A protein surface that mixes clustered carboxylates with exposed aromatic rings poses an awkward chemical problem, because a binder must cover the rings without stripping water from charges that it cannot pair. The site considered here, on an SH3b domain-containing protein from Comamonadaceae, was of this kind, and the binder was a nanobody. All structures and changes in binding came from computation, and none was measured.

Target sequence: MMFARSLRLSTPRLVLMLLLMLATVSTAWAREMVSAARDGTTLRAGPGTKHEARWQVDKGYPLEVLRRQGGWLQVRDFEGDRSWVARSVTNRTPHVVSTAGRLNIRASAAPRARILAVAEYGEVLRVLGSQGDWLKVRSSHGRVGWVSKRLTWGR

Starting nanobody sequence: QVQLVESGGGLVQAGGSLRLSCAASGFTFSISRIHWYRQAPGKEREWVAAIRLYSGRTHYADSVKGRFTISRDNAKNTVYLQMNSLKPEDTAVYYCNVKAVSDGVDWEPYWGQGTQVTVSS

The predicted pose of the binder on its target:
């Protein structure tokens, strides 16, 4: 006794399921980023000023938030180091760091555009906008131009 | 006052090795990140390597990966650059660099005077 049943999903239910999957995928892949609010921001071994200082960073230094504990954030940086930072010395202004030894800052969002300046490895850049594979940035020396996204980390 | 003093430069034949030192004082060494840079005549300064002194994590320019090793001795407040398989293209003045806070001075970059490395063919 063989019954072949075709499963028919109604178009509204299929569209709703696809929309829900797209929404959940978007939220599941979003990283939370913060930036150091000032020069010399201290990253620590634990959540609290009594915990050992591990390193200090530039204003704008981008940090990925891994978890929260009270007034403290556990964070990861572009080199994969985990640490803790006081939430009060962070903000949401978007920044990246150069992951290249030399990062060209160009006059336009094109690979052959004139080079205006060069950012160094680990140099912090404020993000002003994006276009395709390019970020518009302001360097630590005030230079505004375009950098390749793939040579940066943060936001 | 922040001081960085490079040493260990010299003349070496291609394929040879040198070990540079960067002696540091006047800031909190263990929470810093120290870089090596180099500048050849007529060229822009080029980043070479970095070390985060707390963890010992390192990163290198592609041109030196596998040949150069940055390391530290936190007890001596010293960073080293071991340079192996040297090429004429490695000829440059080598500088170490740090950003730090010092007495009465906010977060600033500091540079050593540099040490000359010359690689003959």
């Amino acid at each position: 006794m063989m019954f072949a049943r075709s499963l028919r999903l109604s178009t509204p239910r299929l569209v709703l399921m696809l929309l829900l999957m797209l929404a959940t995928v978007s939220t599941a892949w979003a990283r939370e980023m913060v930036s150091a609010a000032r020069d010399g921001t201290t990253l620590r071994a634990g959540p609290g000023t009594k915990h050992e200082a591990r390193w200090q960073v530039d204003k704008g230094y981008p940090l990925e938030v891994l978890r929260r504990q009270g007034g403290w954030l556990q964070v990861r940086d572009f080199e994969g180091d985990r640490s803790w930072v006081a939430r009060s010395v962070t903000n949401r202004t978007p920044h990246v760091v150069s992951t290249a030894g030399r990062l060209n800052i160009r006059a336009s969002a094109a690979p052959r555009a004139r080079i205006l300046a060069v950012a160094e490895y680990g140099e912090v850049l404020r993000v002003l906008g994006s276009q395709g594979d390019w970020l518009k940035v302001r360097s630590s020396h005030g230079r505004v131009g375009w950098v390749s996204k793939r040579l940066t980390w943060g936001r | 006052q922040v001081q960085l003093v490079e040493s260990g430069g010299g003349l070496v034949q291609a394929g040879g090795s040198l070990r540079l030192s960067c002696a540091a004082s006047g800031f909190t060494f263990s929470i810093s990140r120290i870089h090596w840079y180099r500048q050849a005549p007529g060229k822009e300064r080029e980043w070479v390597a970095a070390i985060r002194l707390y963890s010992g994590r390192t990163h290198y320019a592609d041109s030196v990966k596998g040949r150069f090793t940055i390391s530290r001795d936190n007890a001596k407040n010293t960073v080293y650059l071991q340079m192996n398989s040297l090429k004429p293209e490695d000829t440059a003045v080598y500088y170490c660099n740090v950003k730090a806070v010092s007495d009465g001075v906010d977060w600033e970059p500091y540079w050593g005077q540099g040490t000359q490395v010359t690689v003959s063919s």

Residues were numbered sequentially along each chain, without an antibody numbering scheme. In the starting model, binder Arg33 in CDR1 and Arg52 and Arg57 in CDR2 faced an acidic cluster formed by target Asp77, Glu79 and Asp81. Binder Ile31 and Tyr54 lay along the target strand around Trp55, while Lys99 and Trp107 of CDR3 met target Asp58. The nanobody framework also took part, with Tyr37 against target Glu120 and Trp47 against target Gly101 and Tyr121. Each design was made from, and compared with, the best sequence so far, termed the parent sequence. All edits were in the binder.

The first design, Arg33→His, was predicted to weaken binding greatly. The arginine had rested against target Phe78 and formed a salt bridge with Glu79. Histidine is shorter and mostly neutral, so it probably could not maintain that pairing, although no reliable model of the complex was obtained.

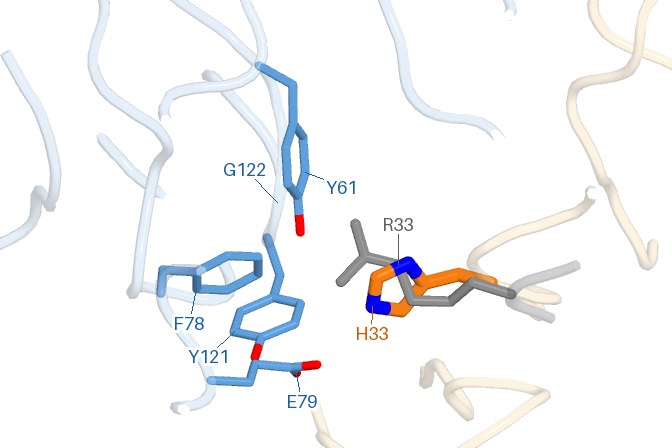
Arg33→His near target Tyr61, Phe78 and Glu79, with the old side chain in gray, the new one in orange and target residues in blue. Dashes in these pictures mark polar contacts in a single prediction; the text follows the consensus of the predictions, so the two can differ.

Combining Arg33→Asn with Trp107→Tyr lowered computed binding. These edits removed the charge facing target Glu79 and shrank the CDR3 ring that had covered target Asp39, Gly40, Gln56, Val57 and Asp58 while hydrogen bonding to Asp58. The binder's placement was uncertain, and either edit could have been responsible.

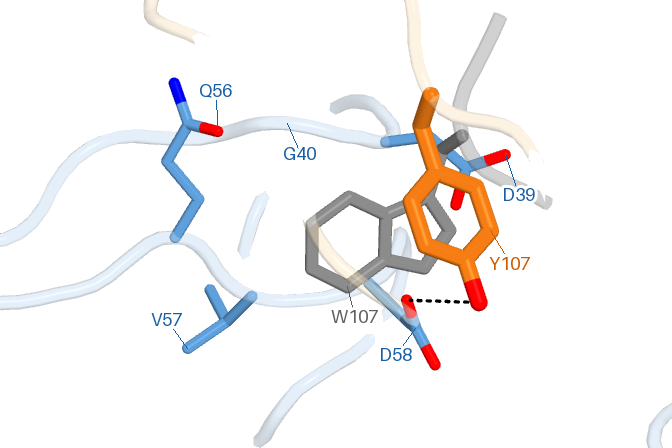
Trp107→Tyr beside target Asp39, Gly40, Gln56, Val57 and Asp58.

Ile31→Tyr, in CDR1, was predicted to be tolerated but was not adopted. Like isoleucine, tyrosine touched target Ala53 and Gln56 and made a backbone-to-backbone hydrogen bond with Gln56, an interaction open to many residue types. Its contact with target Arg54 disappeared, perhaps offset by a new hydrogen bond from binder Arg33 to target Tyr61.

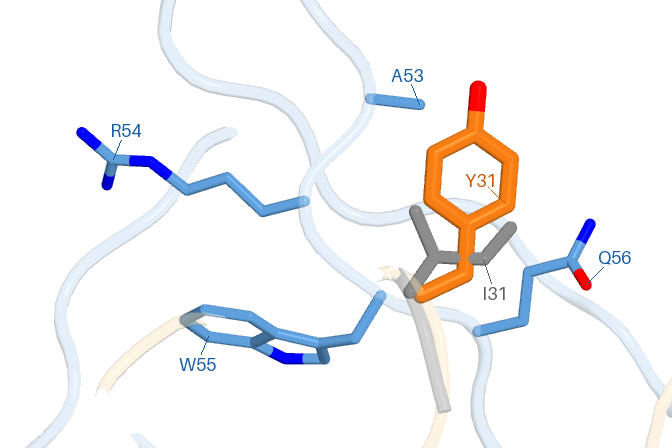
Ile31→Tyr along target Ala53, Arg54, Trp55 and Gln56.

The design carrying Ile31→Leu and Arg52→Phe ranked about level with the parent sequence, which was retained. Leucine reproduced the contacts of isoleucine. Phenylalanine stayed against target Trp55, but exchanged the arginine's salt bridges to the acidic cluster and its hydrogen bond to target Tyr61 for packing against target Phe78 and Glu79. Binder Arg33 also lost its salt bridge and met target Trp55. New packing may have compensated for the lost ion pairs, though the two edits could not be assessed separately.

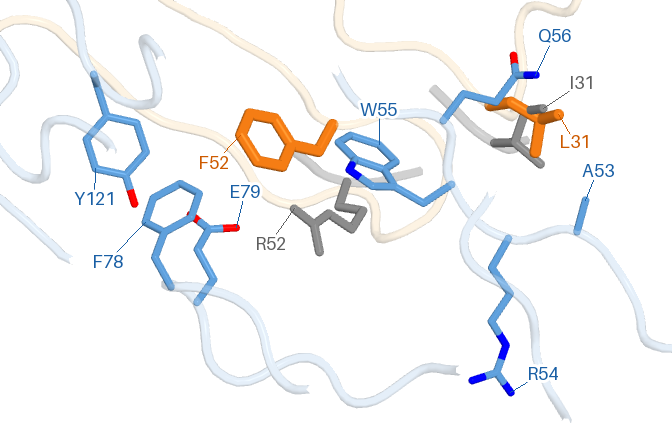
Arg52→Phe and Ile31→Leu with target Ala53 to Gln56, Phe78 and Glu79.

Arg52→Lys was predicted to strengthen binding, and this design became the parent sequence. Lysine preserved the salt bridges to target Asp77, Glu79 and Asp81 and the contact with Trp55, giving up the hydrogen bond to Tyr61 while packing against Asp81. Nearby, binder Tyr54 let go of target Glu52. A compact ammonium group may have fitted among the carboxylates more comfortably than the broad guanidinium group.

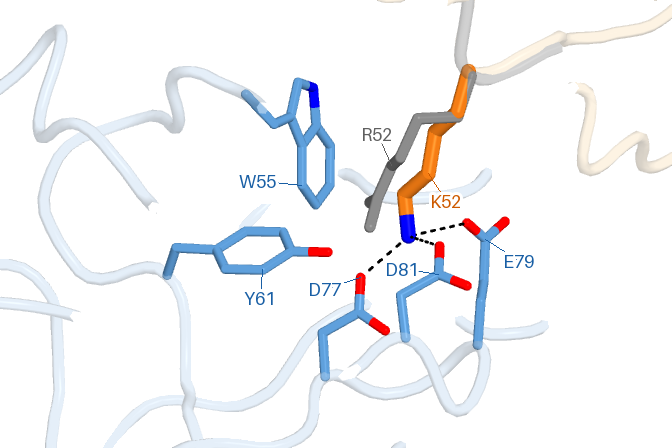
Arg52→Lys among target Trp55, Tyr61, Asp77, Glu79 and Asp81.

With Tyr54→Arg and Arg57→Lys, both in CDR2, computed binding went down. In the new parent sequence, the tyrosine had lain against target Arg54, Trp55 and Asp81 and hydrogen bonded to Asp81. Its replacement left Trp55 and Asp81 for a salt bridge with target Glu52 and a hydrogen bond to the backbone of target Ala53. Binder Lys57 kept its predecessor's polar interactions but no longer packed against target Glu79. The added ion pair apparently did not make up for the combined losses.

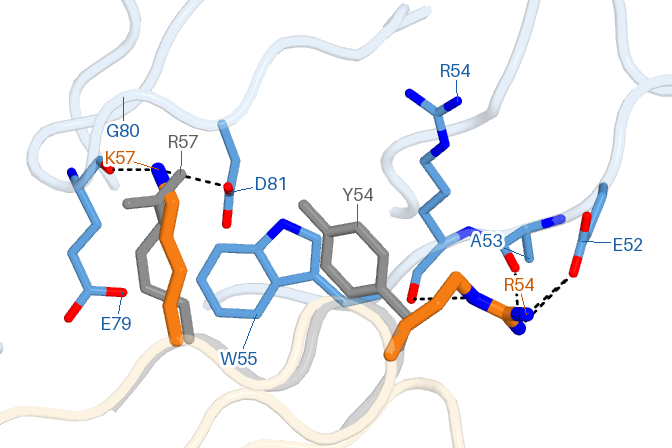
Tyr54→Arg and Arg57→Lys with target Glu52 to Trp55 and Glu79 to Asp81.

Ser30→Ala left computed binding essentially unchanged and was not carried forward. Both side chains only grazed target Arg54, suggesting that the hydroxyl at this peripheral CDR1 position contributed little.

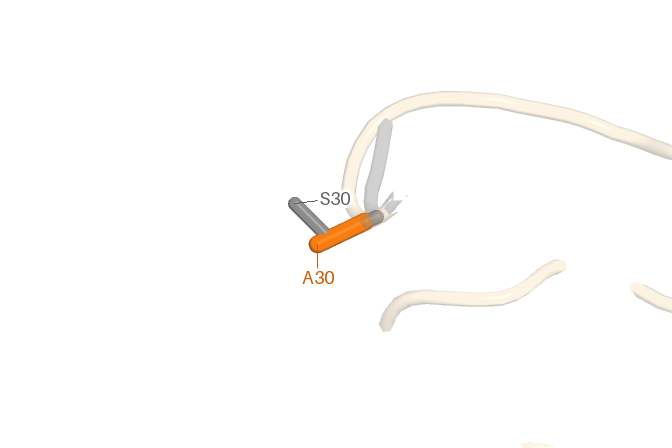
Ser30→Ala, with no target residue near enough to be drawn.

Together, Ser32→Tyr and Tyr54→Val were predicted to be severely damaging. The CDR1 serine had made no persistent contact with the target, whereas the CDR2 tyrosine had supplied a ring against target Trp55 and a hydrogen bond to Asp81. Added bulk at the first position and loss of the ring at the second were both plausible causes, but the complex could not be modelled with confidence.

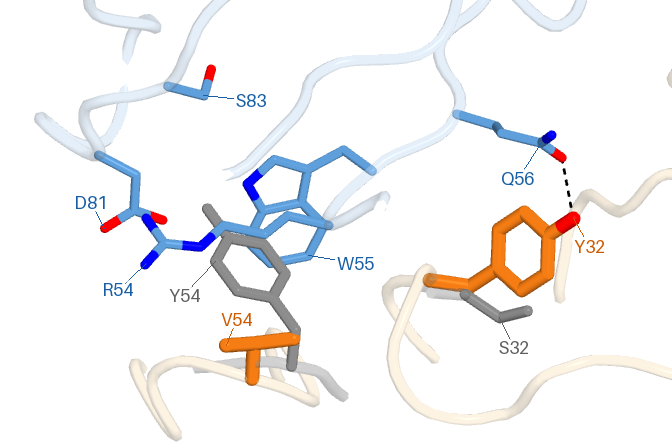
Tyr54→Val and Ser32→Tyr near target Arg54, Trp55, Gln56 and Asp81.

The design with Lys52→Glu and Tyr54→Gly ranked far lower. It had no well-defined binding geometry, so any explanation rested on the parent structure. There, glutamate would have brought a negative charge into the target's acidic cluster, while glycine would have removed the tyrosine's packing and could have loosened CDR2.

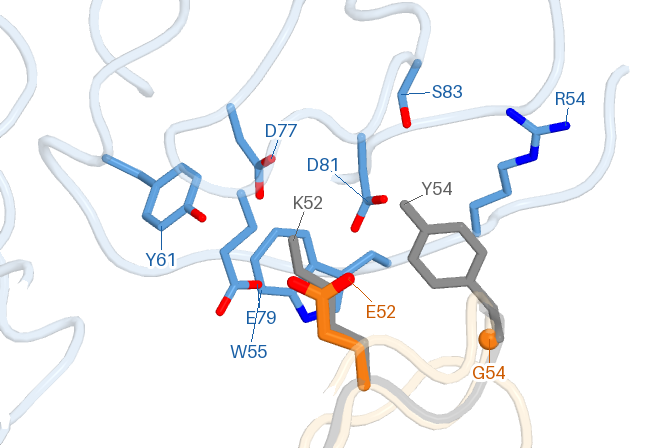
Lys52→Glu and Tyr54→Gly, superimposed on the parent pose, with target Trp55, Asp77, Glu79 and Asp81.

Lys52→His alone sharply reduced computed binding. No dependable structure emerged, but a short, largely uncharged imidazole would be unlikely to reproduce the lysine's salt bridges to target Asp77, Glu79 and Asp81. Because phenylalanine had been tolerated here alongside Ile31→Leu, charge was probably only part of the explanation, and histidine may also have lacked compensating packing.

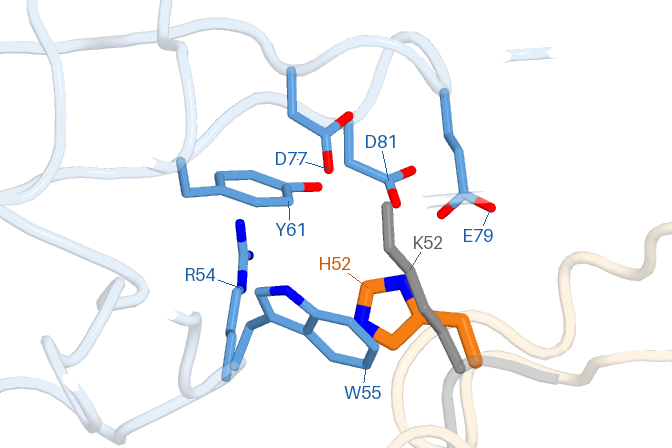
Lys52→His with target Trp55, Tyr61, Asp77, Glu79 and Asp81.

Pairing Tyr54→Trp with Trp107→Glu was predicted to weaken binding markedly. The new tryptophan retained packing against target Arg54, Trp55 and Asp81, though without the hydrogen bond to Asp81. In CDR3, glutamate lost the broad contact of the indole and placed its carboxylate close to target Asp39. That combination of lost packing and charge repulsion seemed the likelier cause, but neither edit was tested alone.

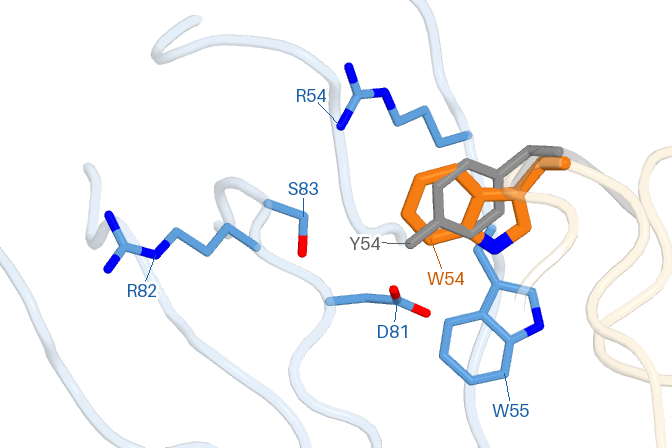
Tyr54→Trp beside target Arg54, Trp55 and Asp81.

Val101→Phe, in CDR3, raised computed binding substantially and entered the parent sequence. Valine had made no lasting contact with the target, whereas phenylalanine reached target Gly40 and Gln56, on the patch also contacted by binder Trp107. Glycine leaves the backbone accessible to a flat ring, so the gain probably came from enlarging the packed surface without adding a charge.

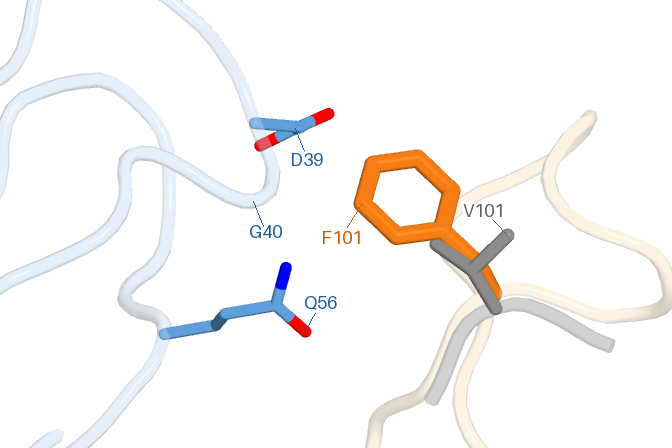
Val101→Phe near target Asp39, Gly40 and Gln56.

The design combining Ile31→Leu with Leu53→Pro ranked higher, and both edits were carried forward. Binder Leu31 kept the isoleucine's interactions and added target Trp55. Proline also met Trp55, from a CDR2 position where leucine had made no consistent contact. Its neighbours adjusted, with binder Tyr54 and Ser55 gaining hydrogen bonds to target Arg54 and Asp81, respectively. Fuller enclosure of the target's indole may have explained the gain, which could be credited only to the pair.

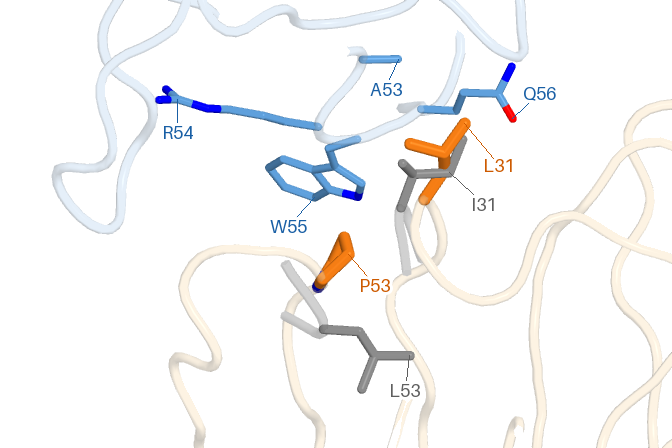
Ile31→Leu and Leu53→Pro around target Ala53, Arg54, Trp55 and Gln56.

Pro53→Tyr was predicted to be damaging. Despite its size, tyrosine did not maintain the proline's contact with target Trp55. Binder Tyr54 traded its hydrogen bond to target Arg54 for packing against Trp55 and Asp81, and binder Trp107 ceased to pack against target Asp58. Proline's compact ring or restricted backbone thus appeared more useful here than bulk.

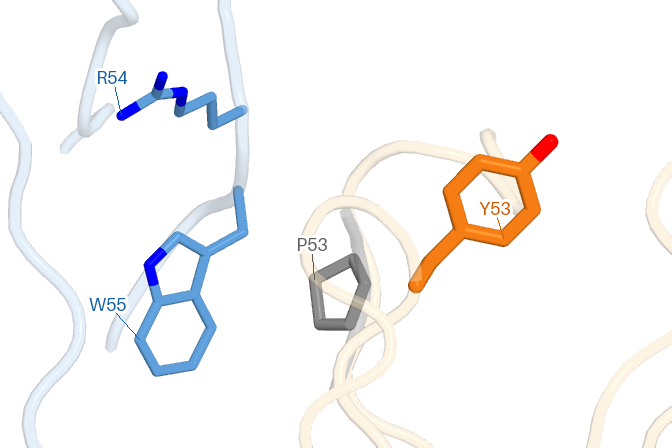
Pro53→Tyr next to target Arg54 and Trp55.

When Pro53→Arg was combined with Trp107→Met, computed binding fell steeply. The edits removed the proline that had touched target Trp55 and replaced the indole at target Asp58 with a flexible side chain unable to donate a hydrogen bond. The resulting model was too uncertain to show the new contacts or to apportion the loss.

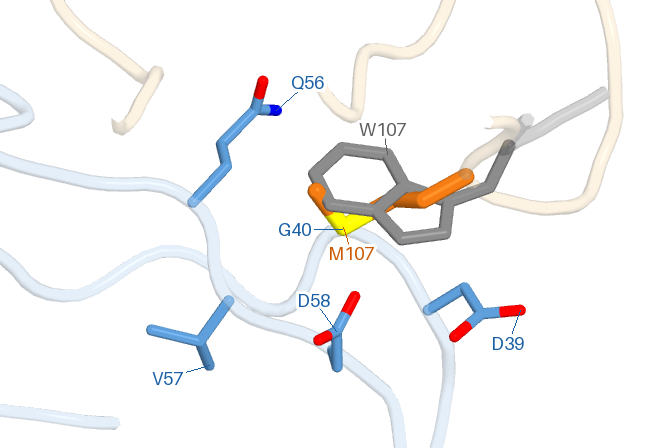
Trp107→Met, superimposed on the parent pose, with target Asp39, Gly40 and Gln56 to Asp58.

The single edit Leu31→Lys ranked far below the parent sequence. Lysine still touched target Ala53 and Arg54, but lost Trp55, Gln56 and the backbone hydrogen bond that isoleucine, leucine and tyrosine had each supported in earlier designs. A positive charge may have been difficult to bury beside target Arg54, disturbing the pairing of the two backbones.

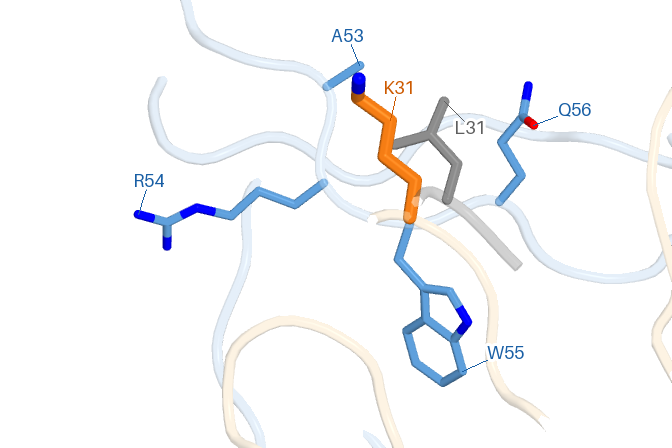
Leu31→Lys along target Ala53, Arg54, Trp55 and Gln56.

Lys52→Trp with the reversion Pro53→Leu was predicted to be highly damaging. Tryptophan lay against target Trp55 and hydrogen bonded to Glu79, but the salt bridges were gone. Leucine again made no stable contact, and binder Ser55 lost its hydrogen bond to target Asp81. The loss probably reflected poorer engagement of both the acidic cluster and Trp55, with each edit's share unresolved.

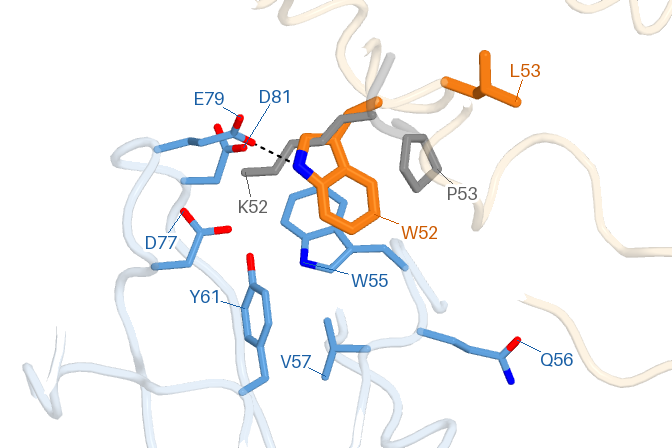
Lys52→Trp and Pro53→Leu with target Trp55, Tyr61, Asp77, Glu79 and Asp81.

Introducing Leu31→Tyr with Arg33→Leu caused a large drop in computed binding. Tyrosine touched target Ala53 and Gln56 but lost Arg54, Trp55 and the backbone hydrogen bond. Binder Leu33 could not pair with target Glu79 and only brushed Trp55. Since tyrosine had earlier been tolerated at position 31, removal of the arginine was the more likely cause, although that comparison involved a different parent sequence.

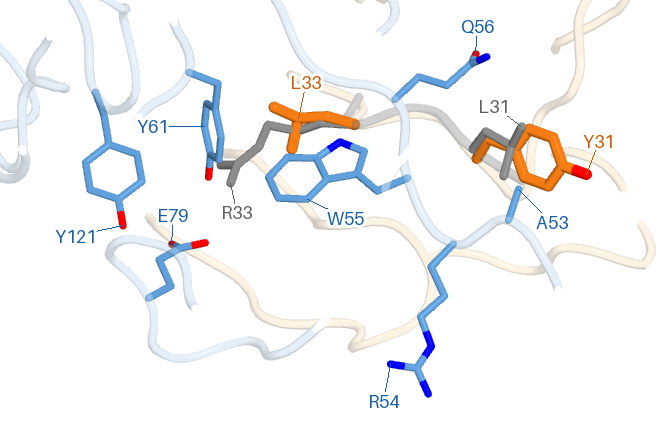
Leu31→Tyr and Arg33→Leu with target Ala53 to Gln56, Tyr61 and Glu79.

The best design overall carried Ile31→Leu, Arg52→Lys, Leu53→Pro and Val101→Phe. It ranked far higher than the starting nanobody, and its interface was modelled with confidence.

Final nanobody sequence: QVQLVESGGGLVQAGGSLRLSCAASGFTFSLSRIHWYRQAPGKEREWVAAIKPYSGRTHYADSVKGRFTISRDNAKNTVYLQMNSLKPEDTAVYYCNVKAFSDGVDWEPYWGQGTQVTVSS

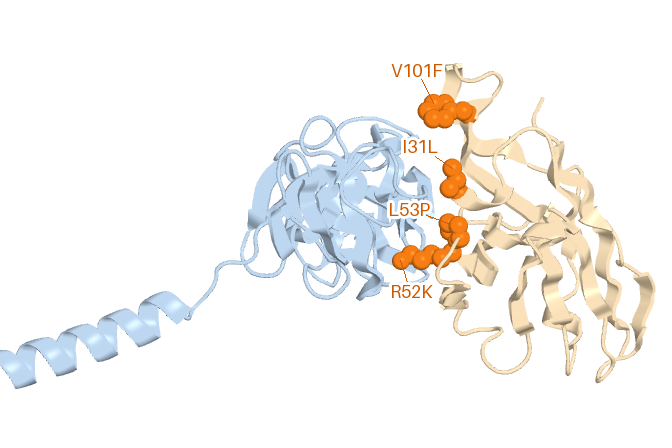
The whole final complex, with the target in pale blue, the binder in pale orange and the side chains that differ from the start as orange spheres.

Taken together, the predictions favored a binder that met the target's acidic cluster with long cationic side chains: lysine at position 52 and arginine at 33, supported by Arg57. Around target Trp55, they favored leucine at binder position 31 together with proline at 53, with tyrosine retained at 54 and the backbone hydrogen bond to target Gln56 intact. The patch around target Gly40 was best served by aromatic rings, namely binder Phe101 and Trp107, although binder positions 54, 57 and 107 were altered only in paired edits. Binder Tyr37, Trp47, His59 and Lys99 also carried the interface but were never varied. The changes to avoid, on this computed evidence, were histidine at binder position 33 or 52, lysine at 31 and tyrosine in place of Pro53, and, less certainly, any acidic side chain facing the target's carboxylates from position 52 or 107.